# A helical minibinder against FliS

This site on the flagellar protein FliS from Peptococcaceae posed a problem of mixed chemistry. Leucine, phenylalanine and methionine side chains lay along its helices among serines and glutamates, so a binder had to cover nonpolar surface while leaving polar groups with water or another partner.

Target sequence: MNTATPERLLVMLYDGLLRFMNEAGLALKDRQLEQAHRALIRAQEIVLELRSTLKMEVAPELADSLRSLYTFFYEKLIEANRTKTLEPLTEITGMVTELRNSFQQAEQQVLAAKEGRECV

Starting minibinder, 94 residues: MDKEKVIKWLKELIKEIREFKKELEKEIKENEGKEEFKKVNEKLKRILKQLEKIEKFIENFLEKLEKGEEINIEIEIAKLLTMLVKLLIMVYIQ

Folding the sequences together gives this model.
Amino acid sequence: MNTATPERLLVMLYDGLLRFMNEAGLALKDRQLEQAHRALIRAQEIVLELRSTLKMEVAPELADSLRSLYTFFYEKLIEANRTKTLEPLTEITGMVTELRNSFQQAEQQVLAAKEGRECV
Amino acid sequence: MDKEKVIKWLKELIKEIREFKKELEKEIKENEGKEEFKKVNEKLKRILKQLEKIEKFIENFLEKLEKGEEINIEIEIAKLLTMLVKLLIMVYIQ
């Protein structure tokens, strides 16, 4: 049994998403359309996984906002794959990065509080 | 995208943002000069800066909508939601 914190698992999903988006972007620039398709499918799957993790009963305003964003990201990834263009990717990359960094910062604050208590 | 519904939502949201700003400004001032609240005030000031960014974004968004400027409403809403999620993470998770 190995259990990462919810915040760490979330950051790992975001990092995977950004990696596949970057792979897709590079493939589109090189017109490697099969590689772009595969990377975009993987990115779409991660966005659906992120959406499936939402728990409306715990923080409904936060969960509702995230669900709307993940739906928007999913639609943009589909658009990028349908059109084989970079613009939908570049439109959302900054937003995905900001969310990833915000969750990472939250993880780091939780970890710092725990290290201060243990001091080992 | 229903422009009138978006305008109504933005006006309600900016009102809530401004009320929250006033509450934070009051608490920051009350904690001023108290050494043990220095770390708390640093967090409150970061939240206040994010609220100011959201407020300015909403003001600009409303201005463009009311002027009838051609903008991609869906993208602007997504940008605003990203800023709101960042705020909520700061508030809920520390």

All structures and binding effects were computed, not measured. Each mutant was made from the best design so far, called the parent, and compared with it. Replacements were always in the binder, which faced FliS with its third helix.

## The middle of helix 3

The first mutant was E74A/V85E. Binder Glu74 had rested against target Phe72, near the like charge of target Glu75, and binder Val85 had sat among target Leu62, Ser65, Leu66 and Leu99. What followed for predicted binding was a large impairment. No reliable bound arrangement emerged. Burying a carboxylate among three leucines was the likely problem, although the two replacements were not tested separately.

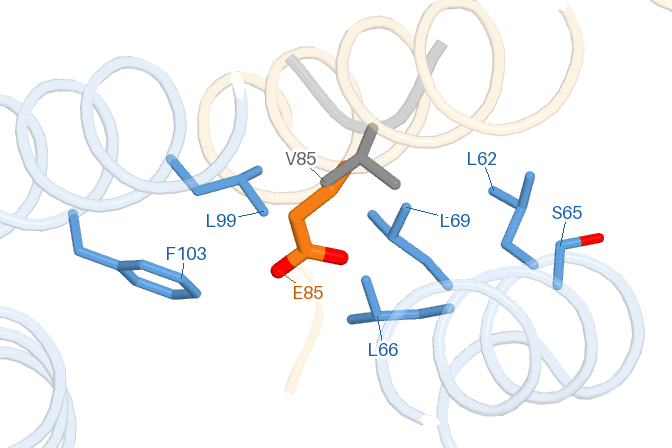
V85E among target Leu62, Ser65, Leu66 and Leu99, with the old side chain gray, the new one orange and target residues blue. Dashes in these pictures mark polar contacts in a single prediction; some don't hold up in repeat predictions, and the text doesn't count them.

A78Y replaced binder Ala78, whose methyl group had met target Phe72 and Met95. The mutant was predicted to be far looser than the parent, and it could not be placed on FliS with confidence. The helices probably approached too closely here to admit a tyrosine ring.

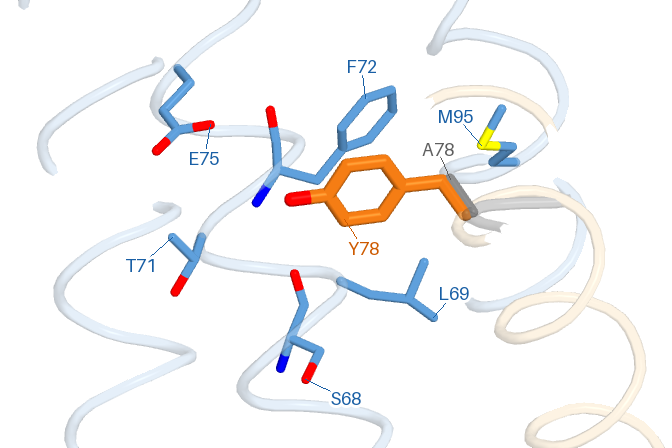
A78Y laid onto the parent's pose, with target Leu69, Phe72, Glu75 and Met95.

## The ends and flanks of helix 3

I93T altered the end of the helix, where binder Ile93 had touched target Ala106. With this replacement, the binder ranked above the parent in predicted binding and became the new parent. Thr93 kept the contact and added a hydrogen bond to target Gln109. Threonine probably suited this rim because it offered both a methyl group for the alanine and a hydroxyl for the amide.

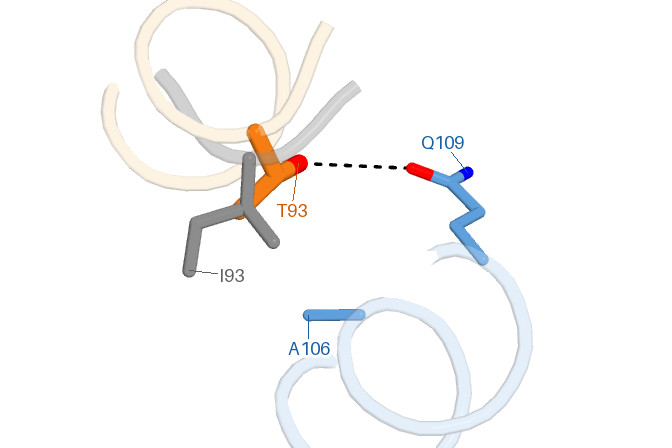
I93T beside target Ala106 and Gln109.

In T82W/L88W, binder Thr82 had lain against target Met95 and Leu99, and binder Leu88 against target Glu61 and Leu62. The computed result was a severe loss of binding, with no dependable model of the complex. One or both indole rings may have been too large to let the helix settle against the target.

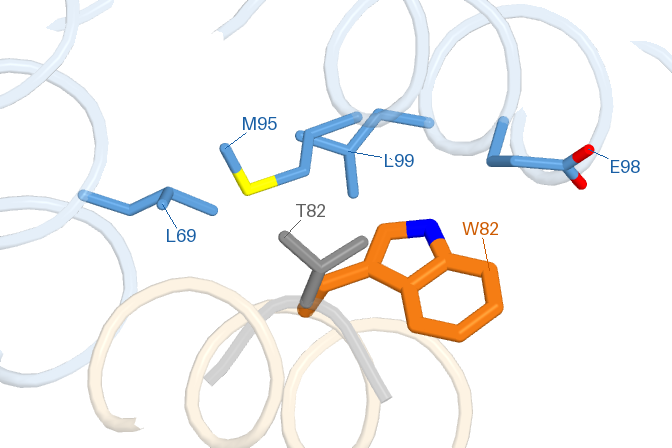
T82W with target Leu69, Met95, Glu98 and Leu99.

E74D shortened binder Glu74, the residue next to target Phe72 and Glu75, by one methylene. The mutant was predicted to bind more loosely than the parent. Asp74 was no longer close to the target's carboxylate, but it only grazed the Phe72 ring. In this parent, the lost nonpolar contact seemed to outweigh any relief from charge repulsion.

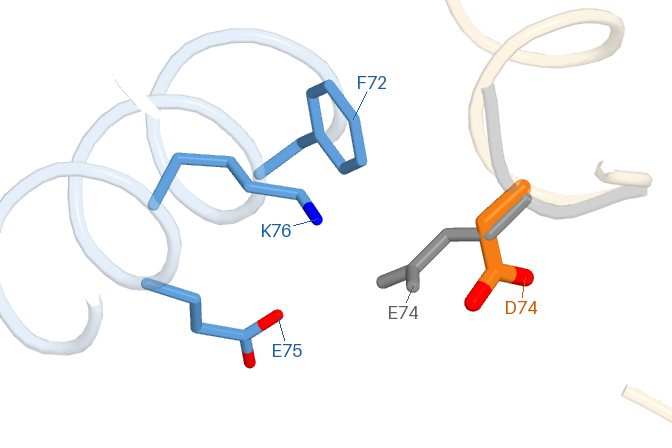
E74D near target Phe72, Glu75 and Lys76.

I89Y replaced binder Ile89, which had leaned on target Phe103. With tyrosine there, the binder ranked far below the parent in the prediction, and its position on the target became uncertain. Aromatic rings can pair favorably, but the space beside this phenylalanine was probably too tight for a rigid ring tipped with a hydroxyl.

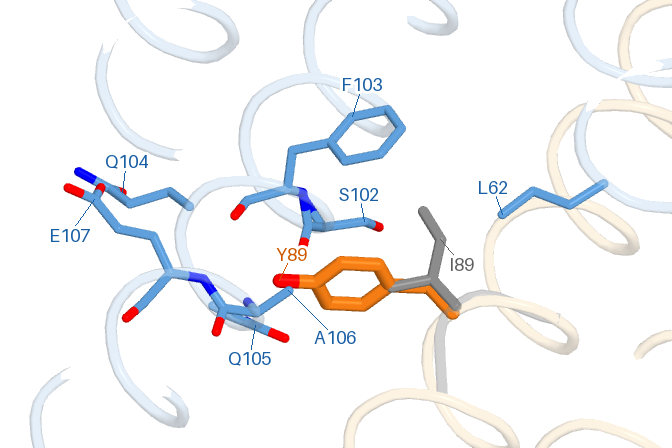
I89Y laid onto the parent's pose, with target Leu62, Ser102, Phe103 and Ala106.

I75L/L81K/Y92A spanned most of the contact face. Binder Ile75 had touched target Glu91, binder Leu81 target Leu69, and binder Tyr92 target Ala59 and Leu62. There was little net effect on predicted binding, and the parent was retained. Leu75 reached target Phe72 as well as Glu91. Lys81 lay along target Ser68 and Leu69 and formed a hydrogen bond to the serine, while Ala92 made no lasting contact. Gains and losses may have cancelled.

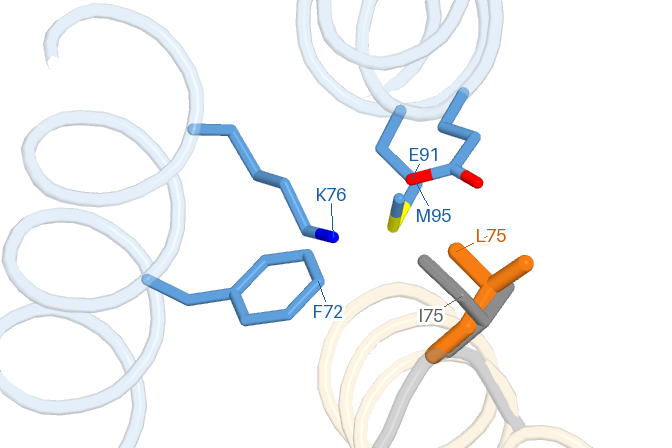
I75L with target Phe72, Lys76, Glu91 and Met95.

## Helix 2 and the contact face of helix 3

K43R changed binder Lys43, a helix 2 residue with no persistent contact to FliS. The mutant was predicted to be on par with the parent and was not kept. Arg43 did not engage the target either, as might be expected from exchanging one positive side chain for another outside the interface.

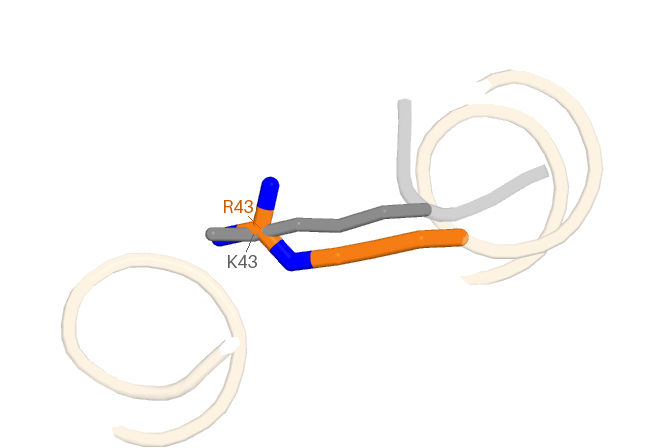
K43R, with no target residue near enough to be drawn.

V85P/K86E altered two neighbors. Binder Val85 had nestled among target Leu62, Ser65, Leu66 and Leu99, and binder Lys86 had formed a salt bridge with target Glu98. A large impairment of modelled binding followed, leaving no trustworthy complex to inspect. Proline lacks the backbone NH that a helix uses for hydrogen bonding and may have distorted the contact face, while Glu86 would have set one acid against another. Either could have caused the loss.

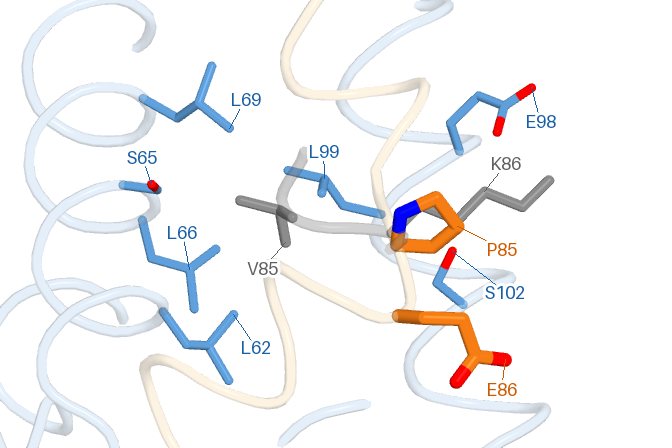
V85P/K86E laid onto the parent's pose, with target Leu62, Ser65, Leu66, Glu98 and Leu99.

I75L/I89L exchanged two isoleucines for their isomer. Binder Ile75 had contacted target Glu91, and binder Ile89 target Phe103. The mutant was predicted to be tighter than the parent, and both replacements were carried forward. Leu75 now lay against target Phe72 instead of Glu91, Leu89 covered target Ser102 as well as Phe103, and binder Thr82 picked up target Glu98. Moving the branch point outward probably improved the fit against the target's rings, though neither leucine could be credited alone.

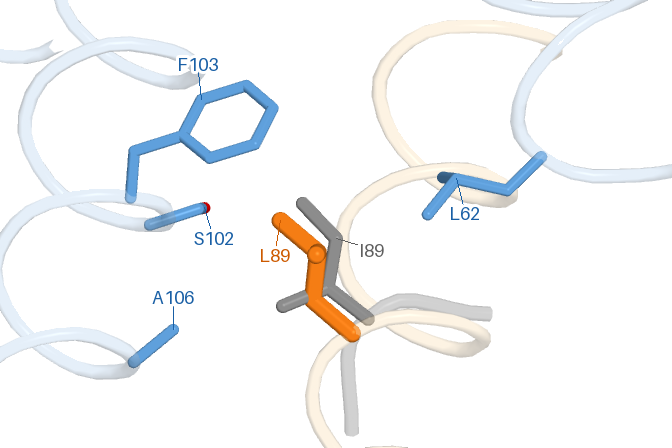
I89L with target Leu62, Ser102, Phe103 and Ala106.

## Binder position 81 and the supporting helices

K43R/I77V/L80A involved binder Lys43 in helix 2 and binder Ile77 and Leu80 in helix 3, none of which had consistently touched FliS. With these replacements, the binder ranked above the parent in computed binding and took its place. The new residues also stayed off the target, but binder Leu81 gained a contact with target Ser65. Smaller neighbors may have let helix 3 settle differently. The contacts did not show which replacement mattered.

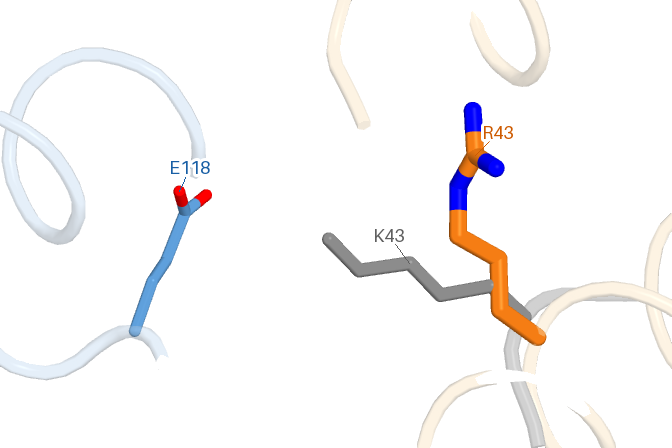
K43R with target Glu118.

L81K was then made alone, replacing the binder leucine that now spanned target Ser65 and Leu69. The predicted consequence was impaired binding. Lys81 again touched target Ser68 and Leu69 and made a hydrogen bond to Ser68, and binder Lys39 met target Glu118, but the Ser65 contact was gone. The hydrogen bond probably did not repay the cost of partly burying a charge. In the earlier triple mutant, the other replacements or the different parent may have masked that cost.

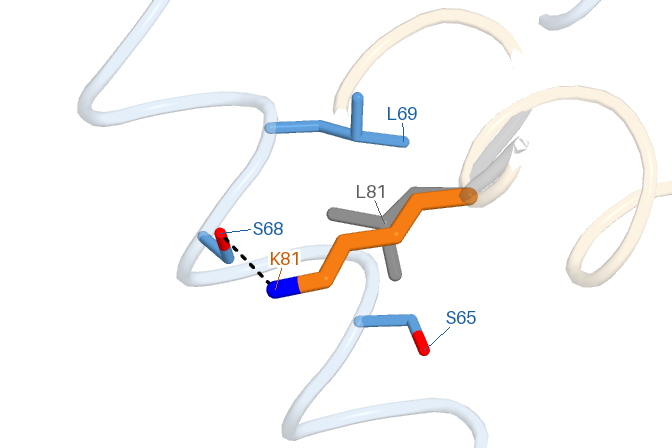
L81K beside target Ser65, Ser68 and Leu69.

L81I changed only the branching of the same binder leucine, which lay over target Ser65 and Leu69. This mutant was expected to bind more loosely than the parent. Ile81 touched the same two residues, so the contacts did not explain the drop. A branch next to the backbone may have fitted the surface or the helix less well.

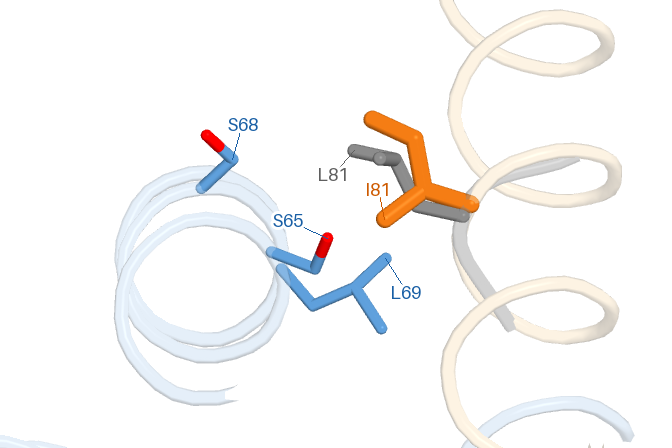
L81I beside target Ser65, Ser68 and Leu69.

D2S/V40R changed binder Asp2, in the N-terminal loop, and binder Val40, in helix 2. Neither had a regular partner on FliS. The mutant ranked alongside the parent in predicted binding and was set aside. Ser2 and Arg40 found no partners either, which suggested that making the binder more positive at these positions did little, despite the glutamates around the site.

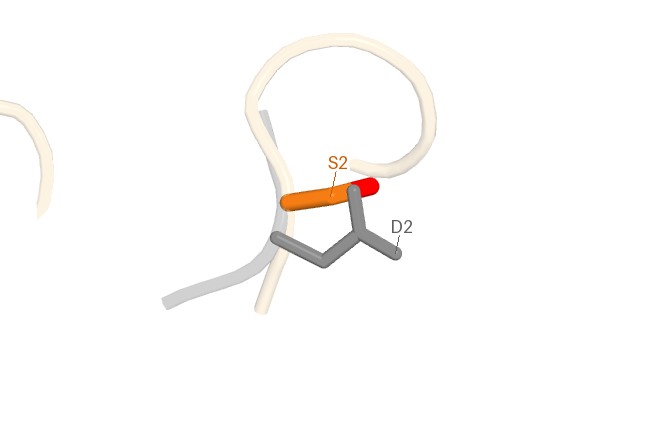
D2S, with no target residue within drawing range.

## Around the target's leucines and phenylalanines

In A78S/L88W/Y92W, binder Ala78 had faced target Phe72 and Met95, binder Leu88 target Glu61 and Leu62, and binder Tyr92 target Ala59 and Leu62. What followed was a large fall in predicted binding. Ser78 kept both partners, Trp88 shifted to target Ala59 and Leu62, and Trp92 lost its hold on FliS. Trp88 may have crowded out its neighbor, and the serine hydroxyl may have been poorly satisfied in nonpolar surroundings. Both mutants containing L88W fared badly, but neither isolated it.

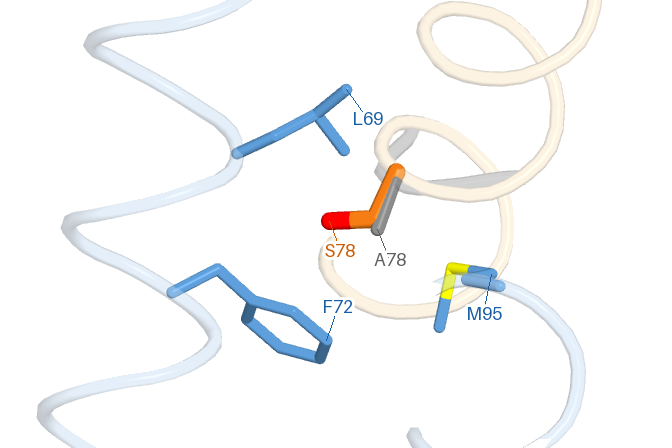
A78S with target Leu69, Phe72 and Met95.

E74D/Y92A trimmed both ends of the interface, where binder Glu74 had adjoined target Phe72 and Glu75, and binder Tyr92 had covered target Ala59 and Leu62. The mutant was predicted to be about as tight as the parent, which stayed in place. Ala92 had no stable contact, suggesting that the tyrosine contributed little. Asp74 avoided the nearby like charge and this time remained against Phe72, perhaps explaining why the earlier penalty for E74D was not seen.

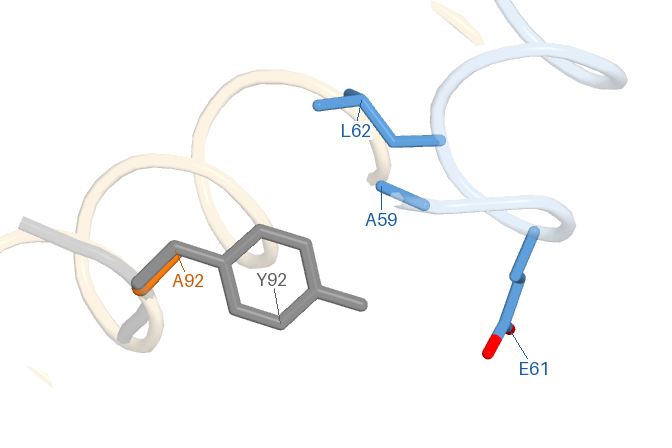
Y92A near target Ala59, Glu61 and Leu62.

## The scaffold and the central contacts

K64A removed the charge of binder Lys64, a helix 2 residue without a lasting target contact. With this replacement, the binder ranked level with the parent in the prediction, and the change was not adopted. Ala64 also stayed clear of FliS, so the position probably had little bearing on the interface.

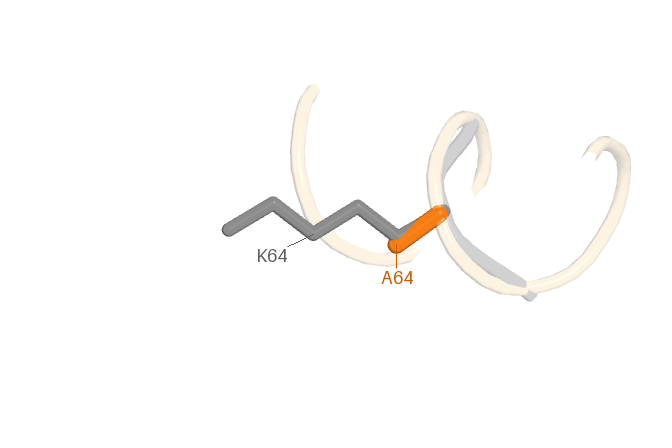
K64A, with no target residue close enough to show.

A78V/L81A/L89I altered three contacts: binder Ala78 with target Phe72 and Met95, binder Leu81 with target Ser65 and Leu69, and binder Leu89 with target Ser102 and Phe103. Computed binding was greatly impaired, and no convincing bound structure was obtained. Val78 may have crowded a close approach, while Ala81 would have left target Leu69 less covered. Ile89 had been compatible with a defined complex in earlier parents, so it was unlikely to be the sole cause.

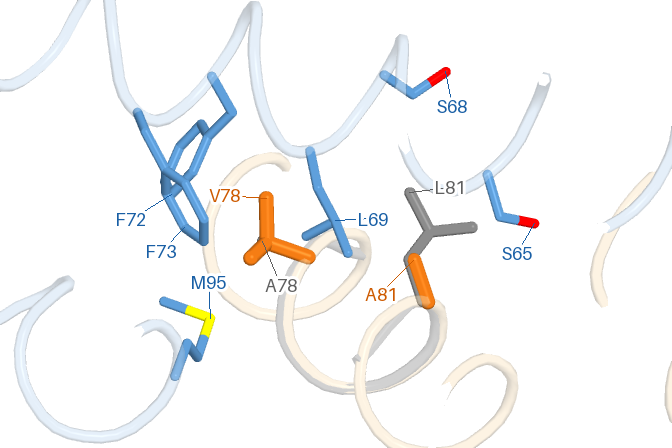
A78V/L81A laid onto the parent's pose, with target Ser65, Leu69, Phe72 and Met95.

## The interface as a whole

The best design came from the K43R/I77V/L80A mutant and carried K43R/I75L/I77V/L80A/I89L/I93T in all. Its predicted binding ranked far above that of the starting design, and its interface was modelled with confidence.

Final sequence: MDKEKVIKWLKELIKEIREFKKELEKEIKENEGKEEFKKVNERLKRILKQLEKIEKFIENFLEKLEKGEEINIELEVAKALTMLVKLLLMVYTQ

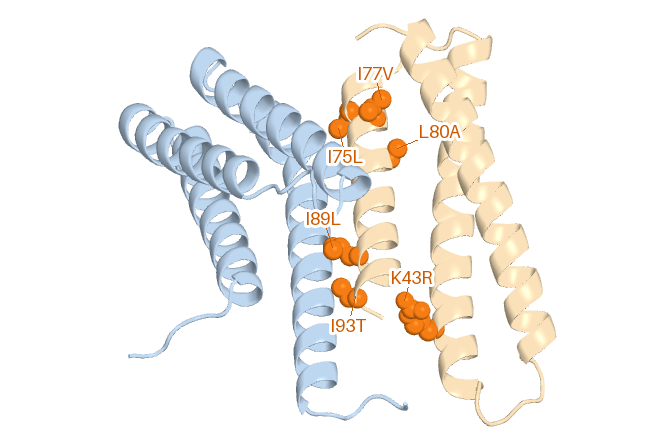
The final complex, with the target pale blue, the binder pale orange and side chains that differ from the start as orange spheres.

The predictions favored a continuous helix presenting small and medium, mostly aliphatic side chains. At its center, binder Ala78 fitted against target Phe72 and Met95, binder Thr82 against target Met95, Glu98 and Leu99, and binder Val85 among the target's leucines. Leucine was preferred to lysine or isoleucine at binder position 81, and binder Leu88 covered target Glu61 and Leu62. Binder Leu75 and Leu89, favored as a pair, met target Phe72 and Phe103 respectively.

Polar groups suited the margins. Binder Lys86 paired with target Glu98, and an acid at binder position 74 seemed acceptable while it lay well against target Phe72. Threonine was favored over isoleucine at binder position 93, beside target Ala106, although its hydrogen bond was absent from the final model, where binder Gln94 touched target Gln109. Binder Tyr92 appeared dispensable, and a set of replacements off the contact face also helped.

The predictions argued most directly against tyrosine at binder positions 78 and 89. With less certainty, because the replacements came in combinations, they also disfavored tryptophan at 82 or 88, glutamate or proline at 85, charge reversal at 86, serine or valine at 78, and alanine at 81.